# Reading a minibinder's interface with a GIY-YIG domain

A lysine stands out on one helix of the target, a GIY-YIG domain-containing protein from Dreissena polymorpha, offering both a greasy stem and a charged tip. The site runs along that helix and spills onto neighboring strands and loops.

The target sequence is: MSGPCGAQRCAICPYMMKAEYFTDPSGRKYSVRNNVDCKSSNVVYAVNCRRCRRFVYVGETGGNLYQRHLLNLSRIRTQHSDLVAEHFYTDGHSMDDFQIIRLENLSGSDEYRKTMEQLWKSKLRTYRPYGINVQE

The starting design, a 93-residue minibinder, is: MNLKEAKKALKKFQKRYKELERIAKKVRSDRARDNFLDMLTPTLRAFNRFVEAVEALSRKTKAKAKNKELKKIKKAIKKLQKISKKLKRRMRK

Modelled complex:
Amino acid sequence: MSGPCGAQRCAICPYMMKAEYFTDPSGRKYSVRNNVDCKSSNVVYAVNCRRCRRFVYVGETGGNLYQRHLLNLSRIRTQHSDLVAEHFYTDGHSMDDFQIIRLENLSGSDEYRKTMEQLWKSKLRTYRPYGINVQE
Amino acid sequence: MNLKEAKKALKKFQKRYKELERIAKKVRSDRARDNFLDMLTPTLRAFNRFVEAVEALSRKTKAKAKNKELKKIKKAIKKLQKISKKLKRRMRK
Repeated sequence: MSGPCGAQRCAICPYMMKAEYFTDPSGRKYSVRNNVDCKSSNVVYAVNCRRCRRFVYVGETGGNLYQRHLLNLSRIRTQHSDLVAEHFYTDGHSMDDFQIIRLENLSGSDEYRKTMEQLWKSKLRTYRPYGINVQE
Repeated sequence: MNLKEAKKALKKFQKRYKELERIAKKVRSDRARDNFLDMLTPTLRAFNRFVEAVEALSRKTKAKAKNKELKKIKKAIKKLQKISKKLKRRMRK
């Protein structure tokens, strides 16, 4: 299967942003560098909030992107105590505000993936107080 | 990529990171920080490709003399990775 994930009824495809590019808070445009499916591993991703109209979180996974976001959706639905999930069930937010985009599909080390994750947190300004990422 | 090319590329990255360090010291505004991050991003991507190429060269190379030179290159790479971490940390605000 291919495309975002290749499945016609993938649980996370409705939440994937379709974009050739995305922008940071300054209006700078960035090309989507890899067209990866929902089951990609070794990715850096961003969470967009439709209500806030900005990226609020950047994360990474060495594992399966699909499973990571199934977990995120479940945590929102059950109001689990989690930084990402809490944003989407408090202050008038709902699951319909949740969107994700892949920023990088990376080869190389876990260290490189964390490096690029940190870079994207800075570029998209998702550290507190602008977003919800905690300073490291 | 061969050993001669790896040595030449390493020198280019060393020069580039030294330049980036000088520029980072002059960053005083959000606009300058964003511009710096745009400069840093392609360098990090190119550097990662270089690191992967050195690892591949290392796997192919069995000659003891060439492995000694590769170890020197790998040590220099680790130093540049530390500089990279410092640059990112400086720009997180």

That lysine is the target's K123, and the binder faces the site with its second helix, third helix and tail. All structures and binding outcomes here are computer predictions, based on a model's assessment of the interface, and none is measured. Each design makes changes to the best binder so far, called the working design.

## The far end of helix 2 and the tail

What does E52R+M91V do to the starting design? Predicted affinity falls. In helix 2, the binder's E52 hydrogen-bonds to the target's S107 and the backbone of G108, while M91 in helix 3 only grazes S122. The model cannot place the variant reliably, so its contacts are unknown. Arginine may suit that loop poorly, or valine may weaken helix 3.

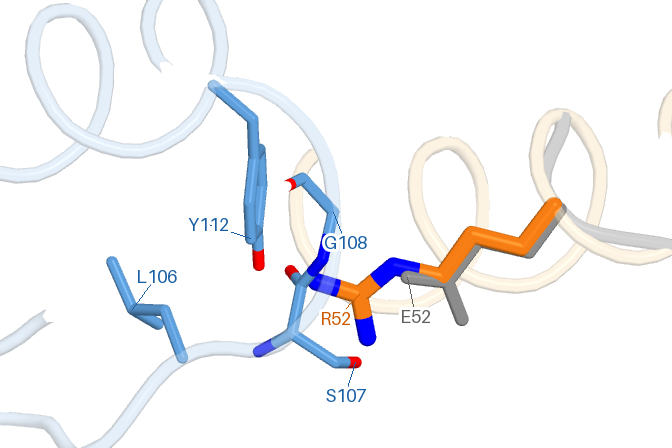
E52R overlaid on the earlier pose near target S107 and G108, with the old side chain gray, the new one orange and target residues blue. Dashes in these pictures mark polar contacts in a single prediction; some don't hold up in repeat predictions, and the text doesn't count them.

How does E52M+K85L+K93N fare? It is a far better predicted binder and becomes the working design. M52 gives up the hydrogen bonds and packs against the target's S107 and G108. L85, in helix 3, loses a salt bridge with target E111 and just brushes Q118. In the tail, where K93 has no steady partner, N93 hydrogen-bonds to the target's R128 backbone and rests against Y130, and the binder's R92 gains packing with target Q135. A better-anchored tail is a plausible reason, though no change is tested alone.

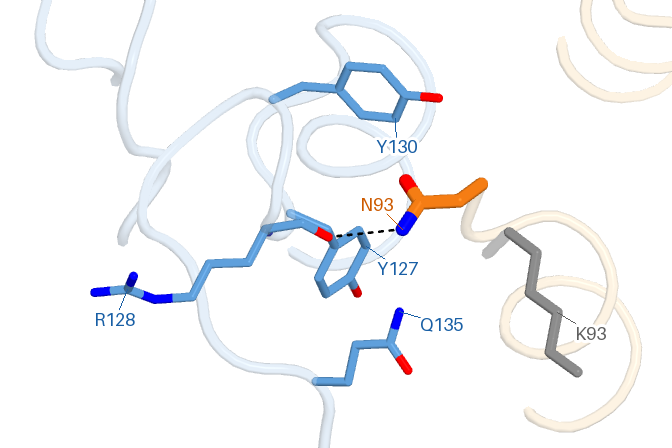
K93N beside target Y127, R128, Y130 and Q135.

## The face against the target helix and its flanks

What follows from L44M+R92V? The pair is predicted to be very damaging. L44, midway along helix 2, nestles against the target's T115, M116 and L119, while R92 lies against Y127 and hydrogen-bonds to Q135. No dependable pose emerges. Flexible methionine may fill the nonpolar patch less neatly, and valine lacks arginine's reach and polar tip.

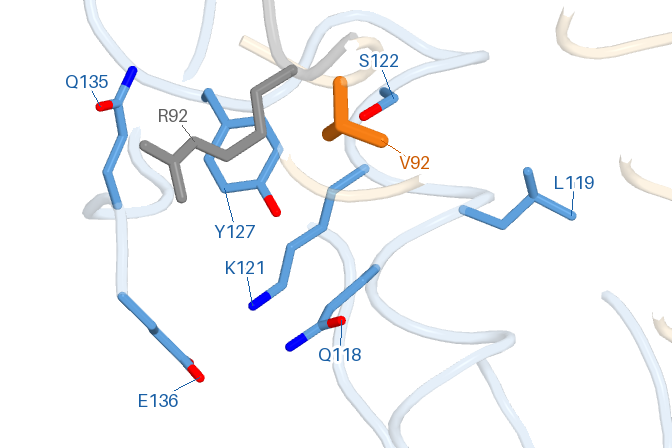
R92V superimposed on the earlier pose, near target Y127, Q135 and E136.

Does D34E+L37D+M52Y help or hurt? It is expected to hurt badly. All three sit in helix 2, where D34 pairs with the target's R125, L37 covers L119, S122 and K123, and M52 meets the S107 loop. The variant's placement is uncertain. Burying aspartate where leucine packs is a likely cost, because a charge must shed water to enter such a spot, but the other changes may contribute.

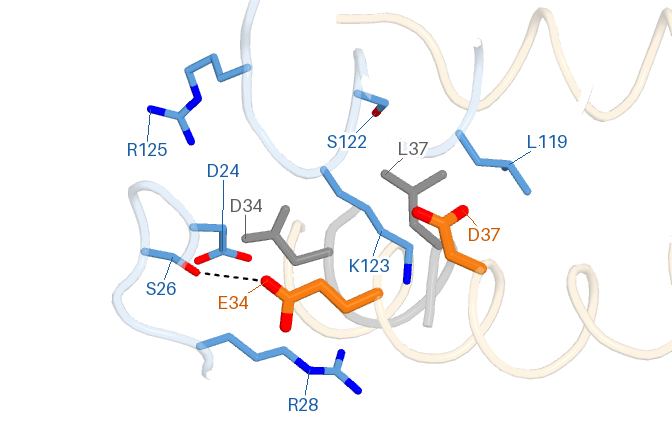
D34E+L37D among target R28, L119, S122, K123 and R125.

What about D30P+N35S+R89Q? This is a poorer predicted binder. Early in helix 2, D30 loses its salt bridge with the target's R125, and N35 its hydrogen bond to R28. Position 89 in helix 3 loses a faint touch on target E136, and the binder's D38 no longer bonds to target Y30. The missing charge pair may matter most, although the changes cannot be separated.

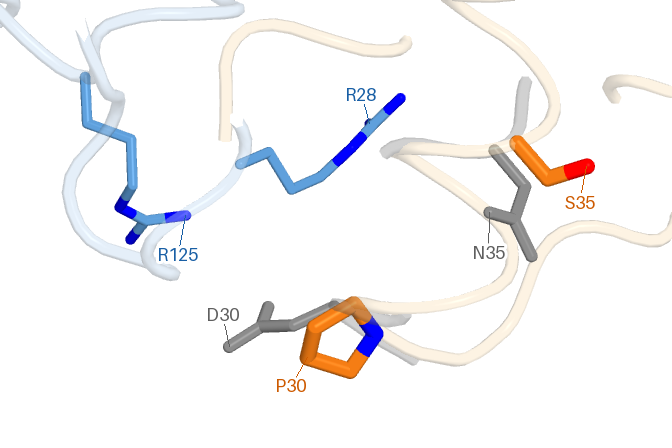
D30P+N35S with target R28 and R125.

Where does L37N+L44R+R92P leave the binder? By the model, it is far less likely to bind. Both leucines ordinarily press against the target helix around L119, and R92 lies on the target's Y127. The variant has no reliable pose, but the chemistry suggests a cause: an amide and a charge replace a nonpolar face, while proline takes away the tail's long side chain.

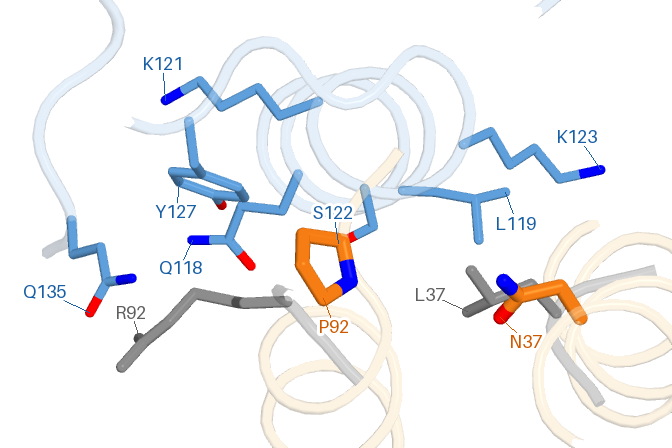
L37N+R92P laid over the earlier pose, with target L119, S122, K123, Y127 and Q135.

## The middle of helix 2 and the target's E104

How does L44A+R45Y compare with the working design? Predicted affinity falls steeply. The binder's R45, in helix 2, forms a salt bridge with E104 on a target strand, despite lying close to the target's R33. Tyrosine cannot supply that charge, and alanine is probably too short to cover the target's M116 and L119 as L44 does. Either loss could explain why the model finds no convincing arrangement.

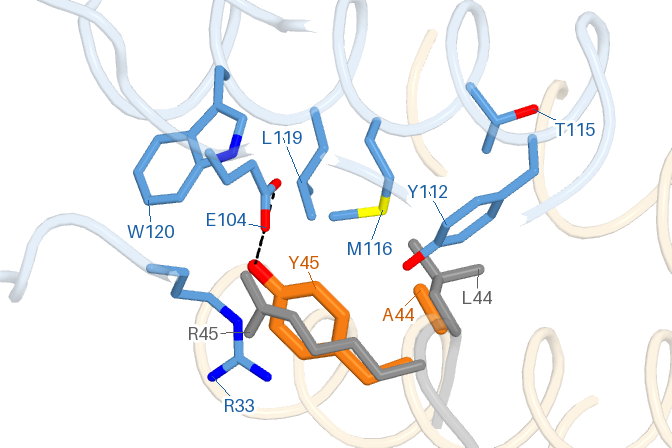
L44A+R45Y near target R33, E104, T115, M116 and L119.

What if two charges are reversed, with R45E+R89D? The result is a much poorer predicted binder. R45 pairs with the target's E104, whereas R89 hardly reaches E136. Glutamate at 45 might seem a match for the target's R33, but it would also face the negative E104. That repulsion is an inference, since the new contacts cannot be assigned.

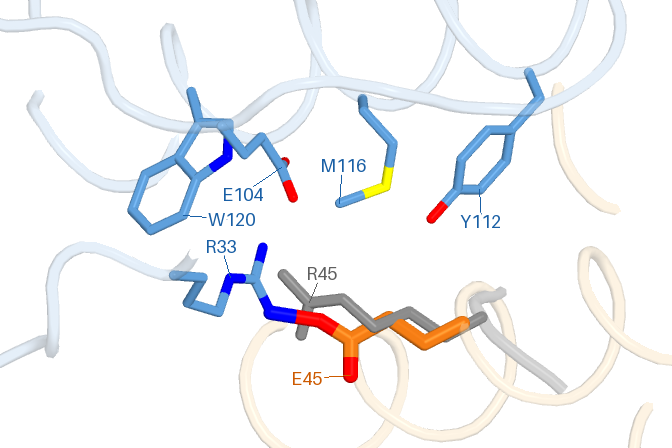
R45E with target R33, E104, Y112, M116 and W120.

What is the effect of D38Q+R45W+R89Q? It is predicted to be severely damaging. D38, in helix 2, forms salt bridges with the target's R28 and K123 and a hydrogen bond with Y30. Glutamine can still hydrogen-bond but has no charge, and tryptophan cannot replace R45's pairing with target E104. The pose is unresolved, though these lost charge pairs seem likelier causes than the loss of R89's glancing contact.

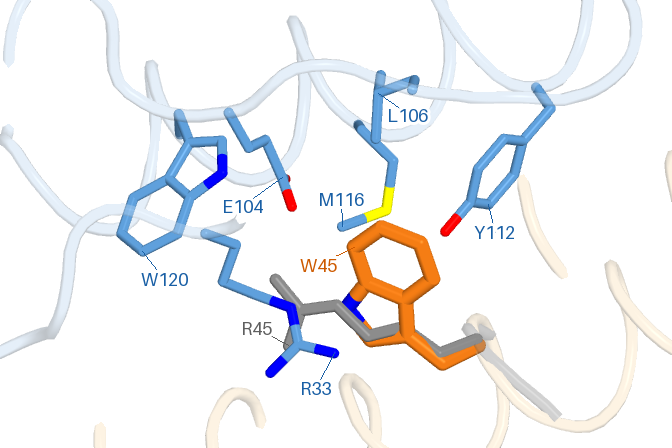
R45W set onto the earlier pose, beside target R33, E104, L106 and W120.

How does the model judge L37Y+R45I+R92K? Binding becomes far less likely in its estimate, and it offers no trustworthy placement. Isoleucine cannot form R45's salt bridge with the target's E104, and tyrosine may be too bulky for L37's seat against target S122 and K123. Lysine keeps the charge at 92 but lacks the flat guanidinium group that may suit the target's Y127.

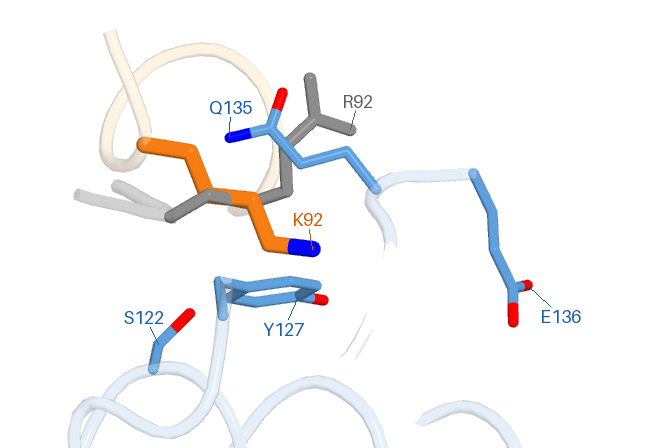
R92K overlaid on the earlier pose, near target Y127, Q135 and E136.

And R45W+N93W? These changes are expected to hurt greatly. They remove the side chains that pair with the target's E104 and hydrogen-bond to its R128 backbone, and where the tryptophans would settle is unclear. Both designs carrying R45W fare badly, which suggests that a large ring is no substitute for the charge, although neither isolates it.

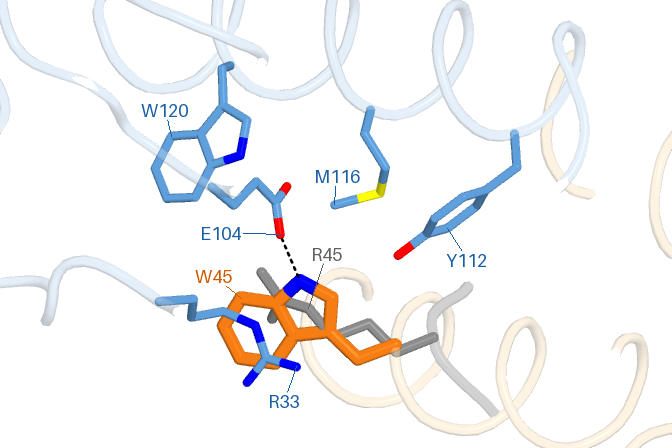
R45W among target R33, E104, Y112, M116 and W120.

What comes of L37P+R45P+R92M? Predicted affinity drops sharply, with no credible pose. Proline lacks the backbone hydrogen that a helix needs, so two of them probably distort helix 2, besides removing L37's packing around target L119 and R45's bridge to E104. Methionine also lacks the polar tip that R92 presents near the target's Q135.

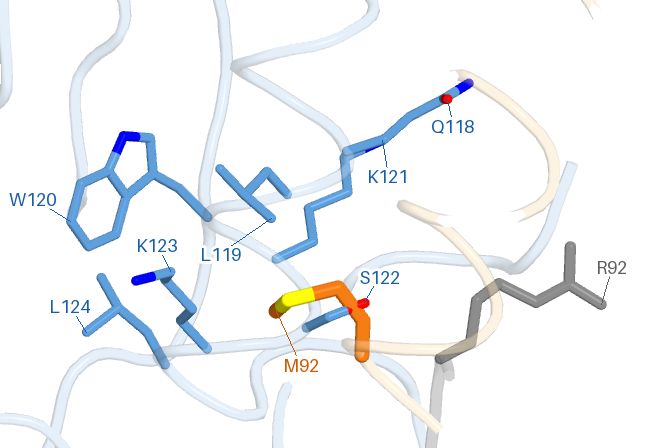
R92M placed on the earlier pose, with target Q118, L119, K121 and S122.

## Helix 3 and the edges of the site

How does N48V+L85T+R92H turn out? It is a poorer predicted binder. In helix 2, V48 keeps N48's packing against the target's Y112 and adds T115, but loses a hydrogen bond to the S107 backbone. T85 has no lasting contact where leucine brushes target Q118. H92 still lies against the target's Y127 and Q135, without the hydrogen bond to Q135. Weaker anchoring of the tail may contribute, as may the loss of the binder's R45 packing against target R33.

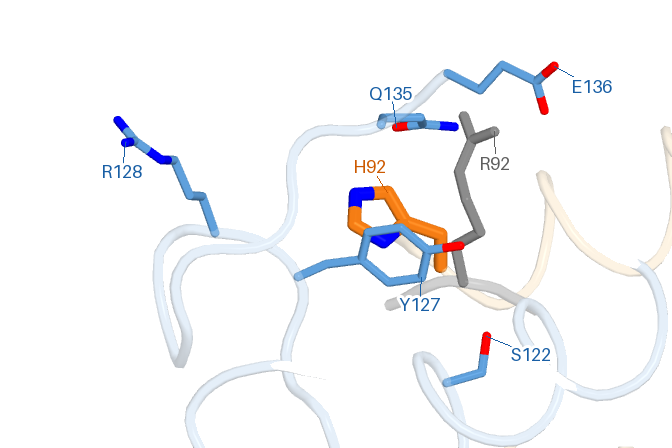
R92H beside target Y127, R128, Q135 and E136.

What happens with R33E+M52S? By the model, this design is much less likely to bind. The binder's R33, early in helix 2, hydrogen-bonds to the target's S122 backbone while sitting near the like-charged R125. Glutamate might relieve that repulsion, but its side chain cannot donate the bond, and serine offers little of M52's packing against target S107 and G108. With the pose in doubt, both explanations stay tentative.

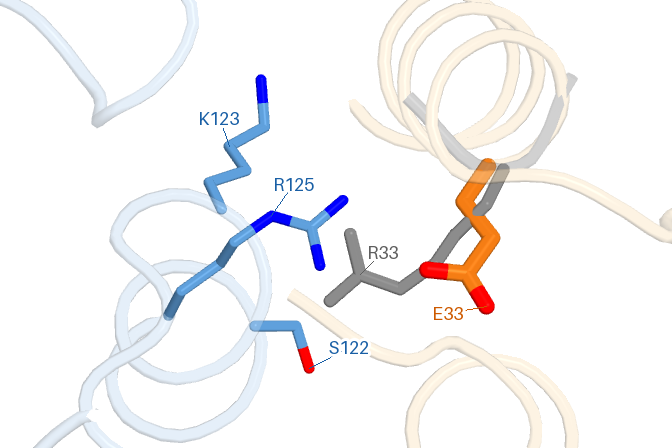
The binder's R33E superimposed on the earlier pose, near target S122, K123 and R125.

How does D30A+L40P measure up? It is predicted to be highly damaging. Alanine cannot keep D30's salt bridge with the target's R125. L40 only skims target L119, but it sits in the middle of helix 2, where a proline could bend the stretch that carries the binder's L37 and L44. That may be the larger cost, though the model settles on no clear pose and the two changes cannot be told apart.

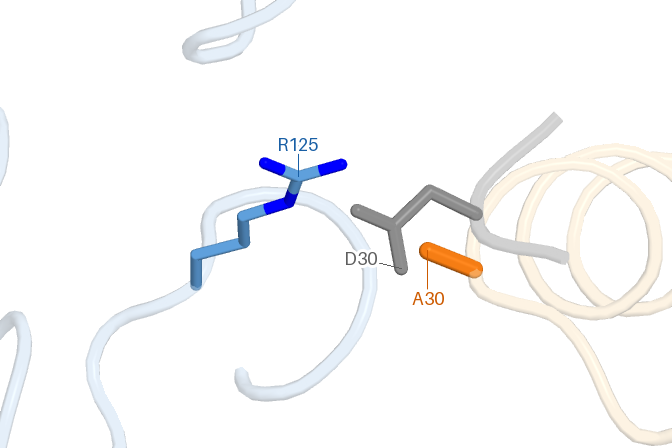
D30A beside target R125.

Does R33G+L85I shift the prediction? Yes, predicted affinity falls. G33 loses the hydrogen bond to the target's S122, and I85 lacks even leucine's light touch on Q118. The binder's D30 also loses its bridge to target R125, and new contacts from K88 to target T115 and from R92 to target E136 apparently do not compensate. Glycine may loosen the start of helix 2.

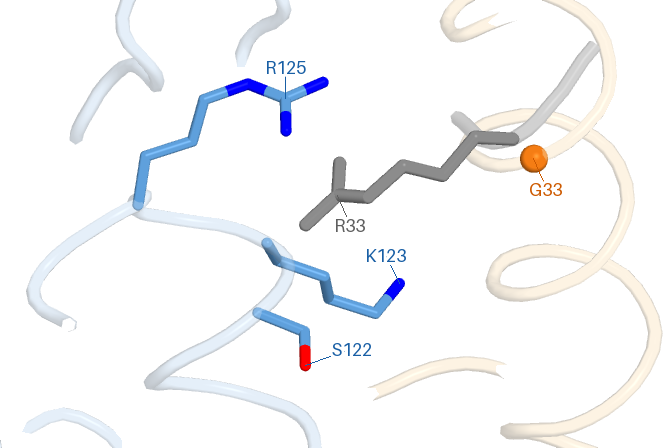
The binder's R33G near target S122, K123 and R125.

What does N35R+K88V bring about? Predicted affinity rises, and this becomes the working design. R35 finds no steady partner, giving up N35's hydrogen bond to the target's R28. In helix 3, V88 rests against the target's T115, Q118 and L119, just as K88 does, and the neighboring L85 now packs against target K114 and T115. A compact, uncharged side chain at 88 may let helix 3 sit more snugly, even though the binder's R89 comes near the like-charged K114. Neither change is tested alone, so the credit stays with the pair.

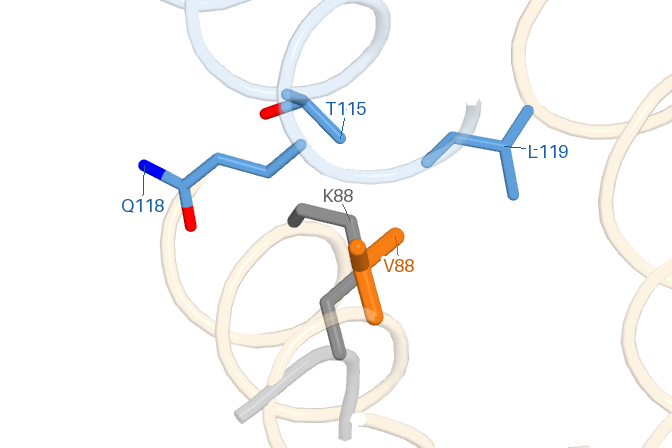
K88V with target T115, Q118 and L119.

Where does N48I+L85N stand? It is predicted to be tolerated, ranking about level with the working design, which stays as it is. I48 loses the hydrogen bond to the target's S107 backbone but packs against L106 as well as Y112. N85 swaps leucine's packing against target K114 and T115 for a hydrogen bond to T115. The binder's V51 and Q81 also gain contact with target Y112, while V88 slips off target T115 and R89 loses a hydrogen bond to target Q118. The gains and losses may roughly cancel.

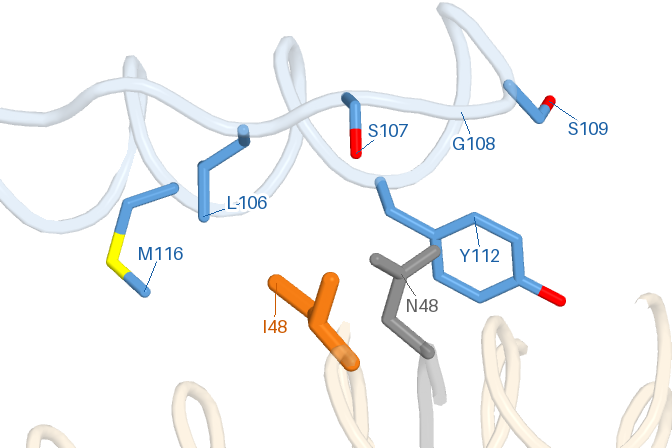
N48I among target L106, S107, Y112 and M116.

## The whole interface

The best design overall carries N35R+E52M+K85L+K88V+K93N. It is a far better predicted binder than the start, and the model is confident in its interface.

Its sequence is: MNLKEAKKALKKFQKRYKELERIAKKVRSDRARDRFLDMLTPTLRAFNRFVMAVEALSRKTKAKAKNKELKKIKKAIKKLQKISLKLVRRMRN

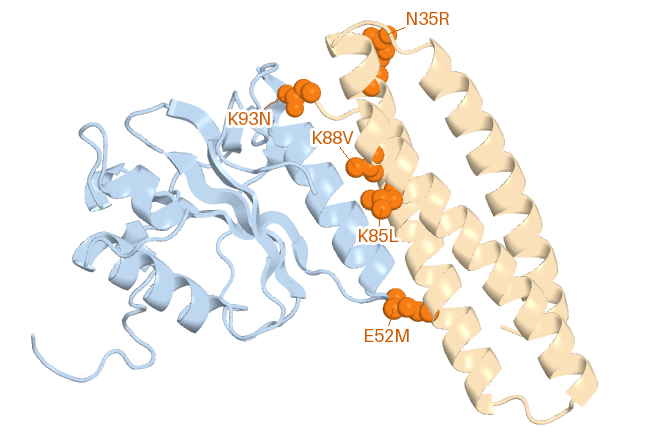
The whole final complex, with the target pale blue, the binder pale orange and the side chains that differ from the start shown as orange spheres.

The predictions favor a binder whose helix 2 lays a nonpolar face on the target helix, with leucine at 37 against the target's L119, S122 and K123, and leucine at 44 against its T115 and M116. Matched charges surround that face: the binder's D38 for target R28 and K123, D30 for target R125, and R45 for target E104. Arginine at 33 adds a hydrogen bond to the target's backbone.

Farther out, the favored design has uncharged packing side chains, with methionine at 52, leucine at 85 and valine at 88. Its tail holds R92 against the target's Y127 and Q135, and N93 against Y130. Positions 48 and 85 show some latitude, accepting isoleucine and asparagine together.

The predictions disfavor proline in helix 2, polar or differently sized replacements for L37 and L44, loss of the charges at 30, 38 and 45, and replacement of the binder's R33 or R92. Because every design combines several changes, these preferences are inferences from the pattern as a whole.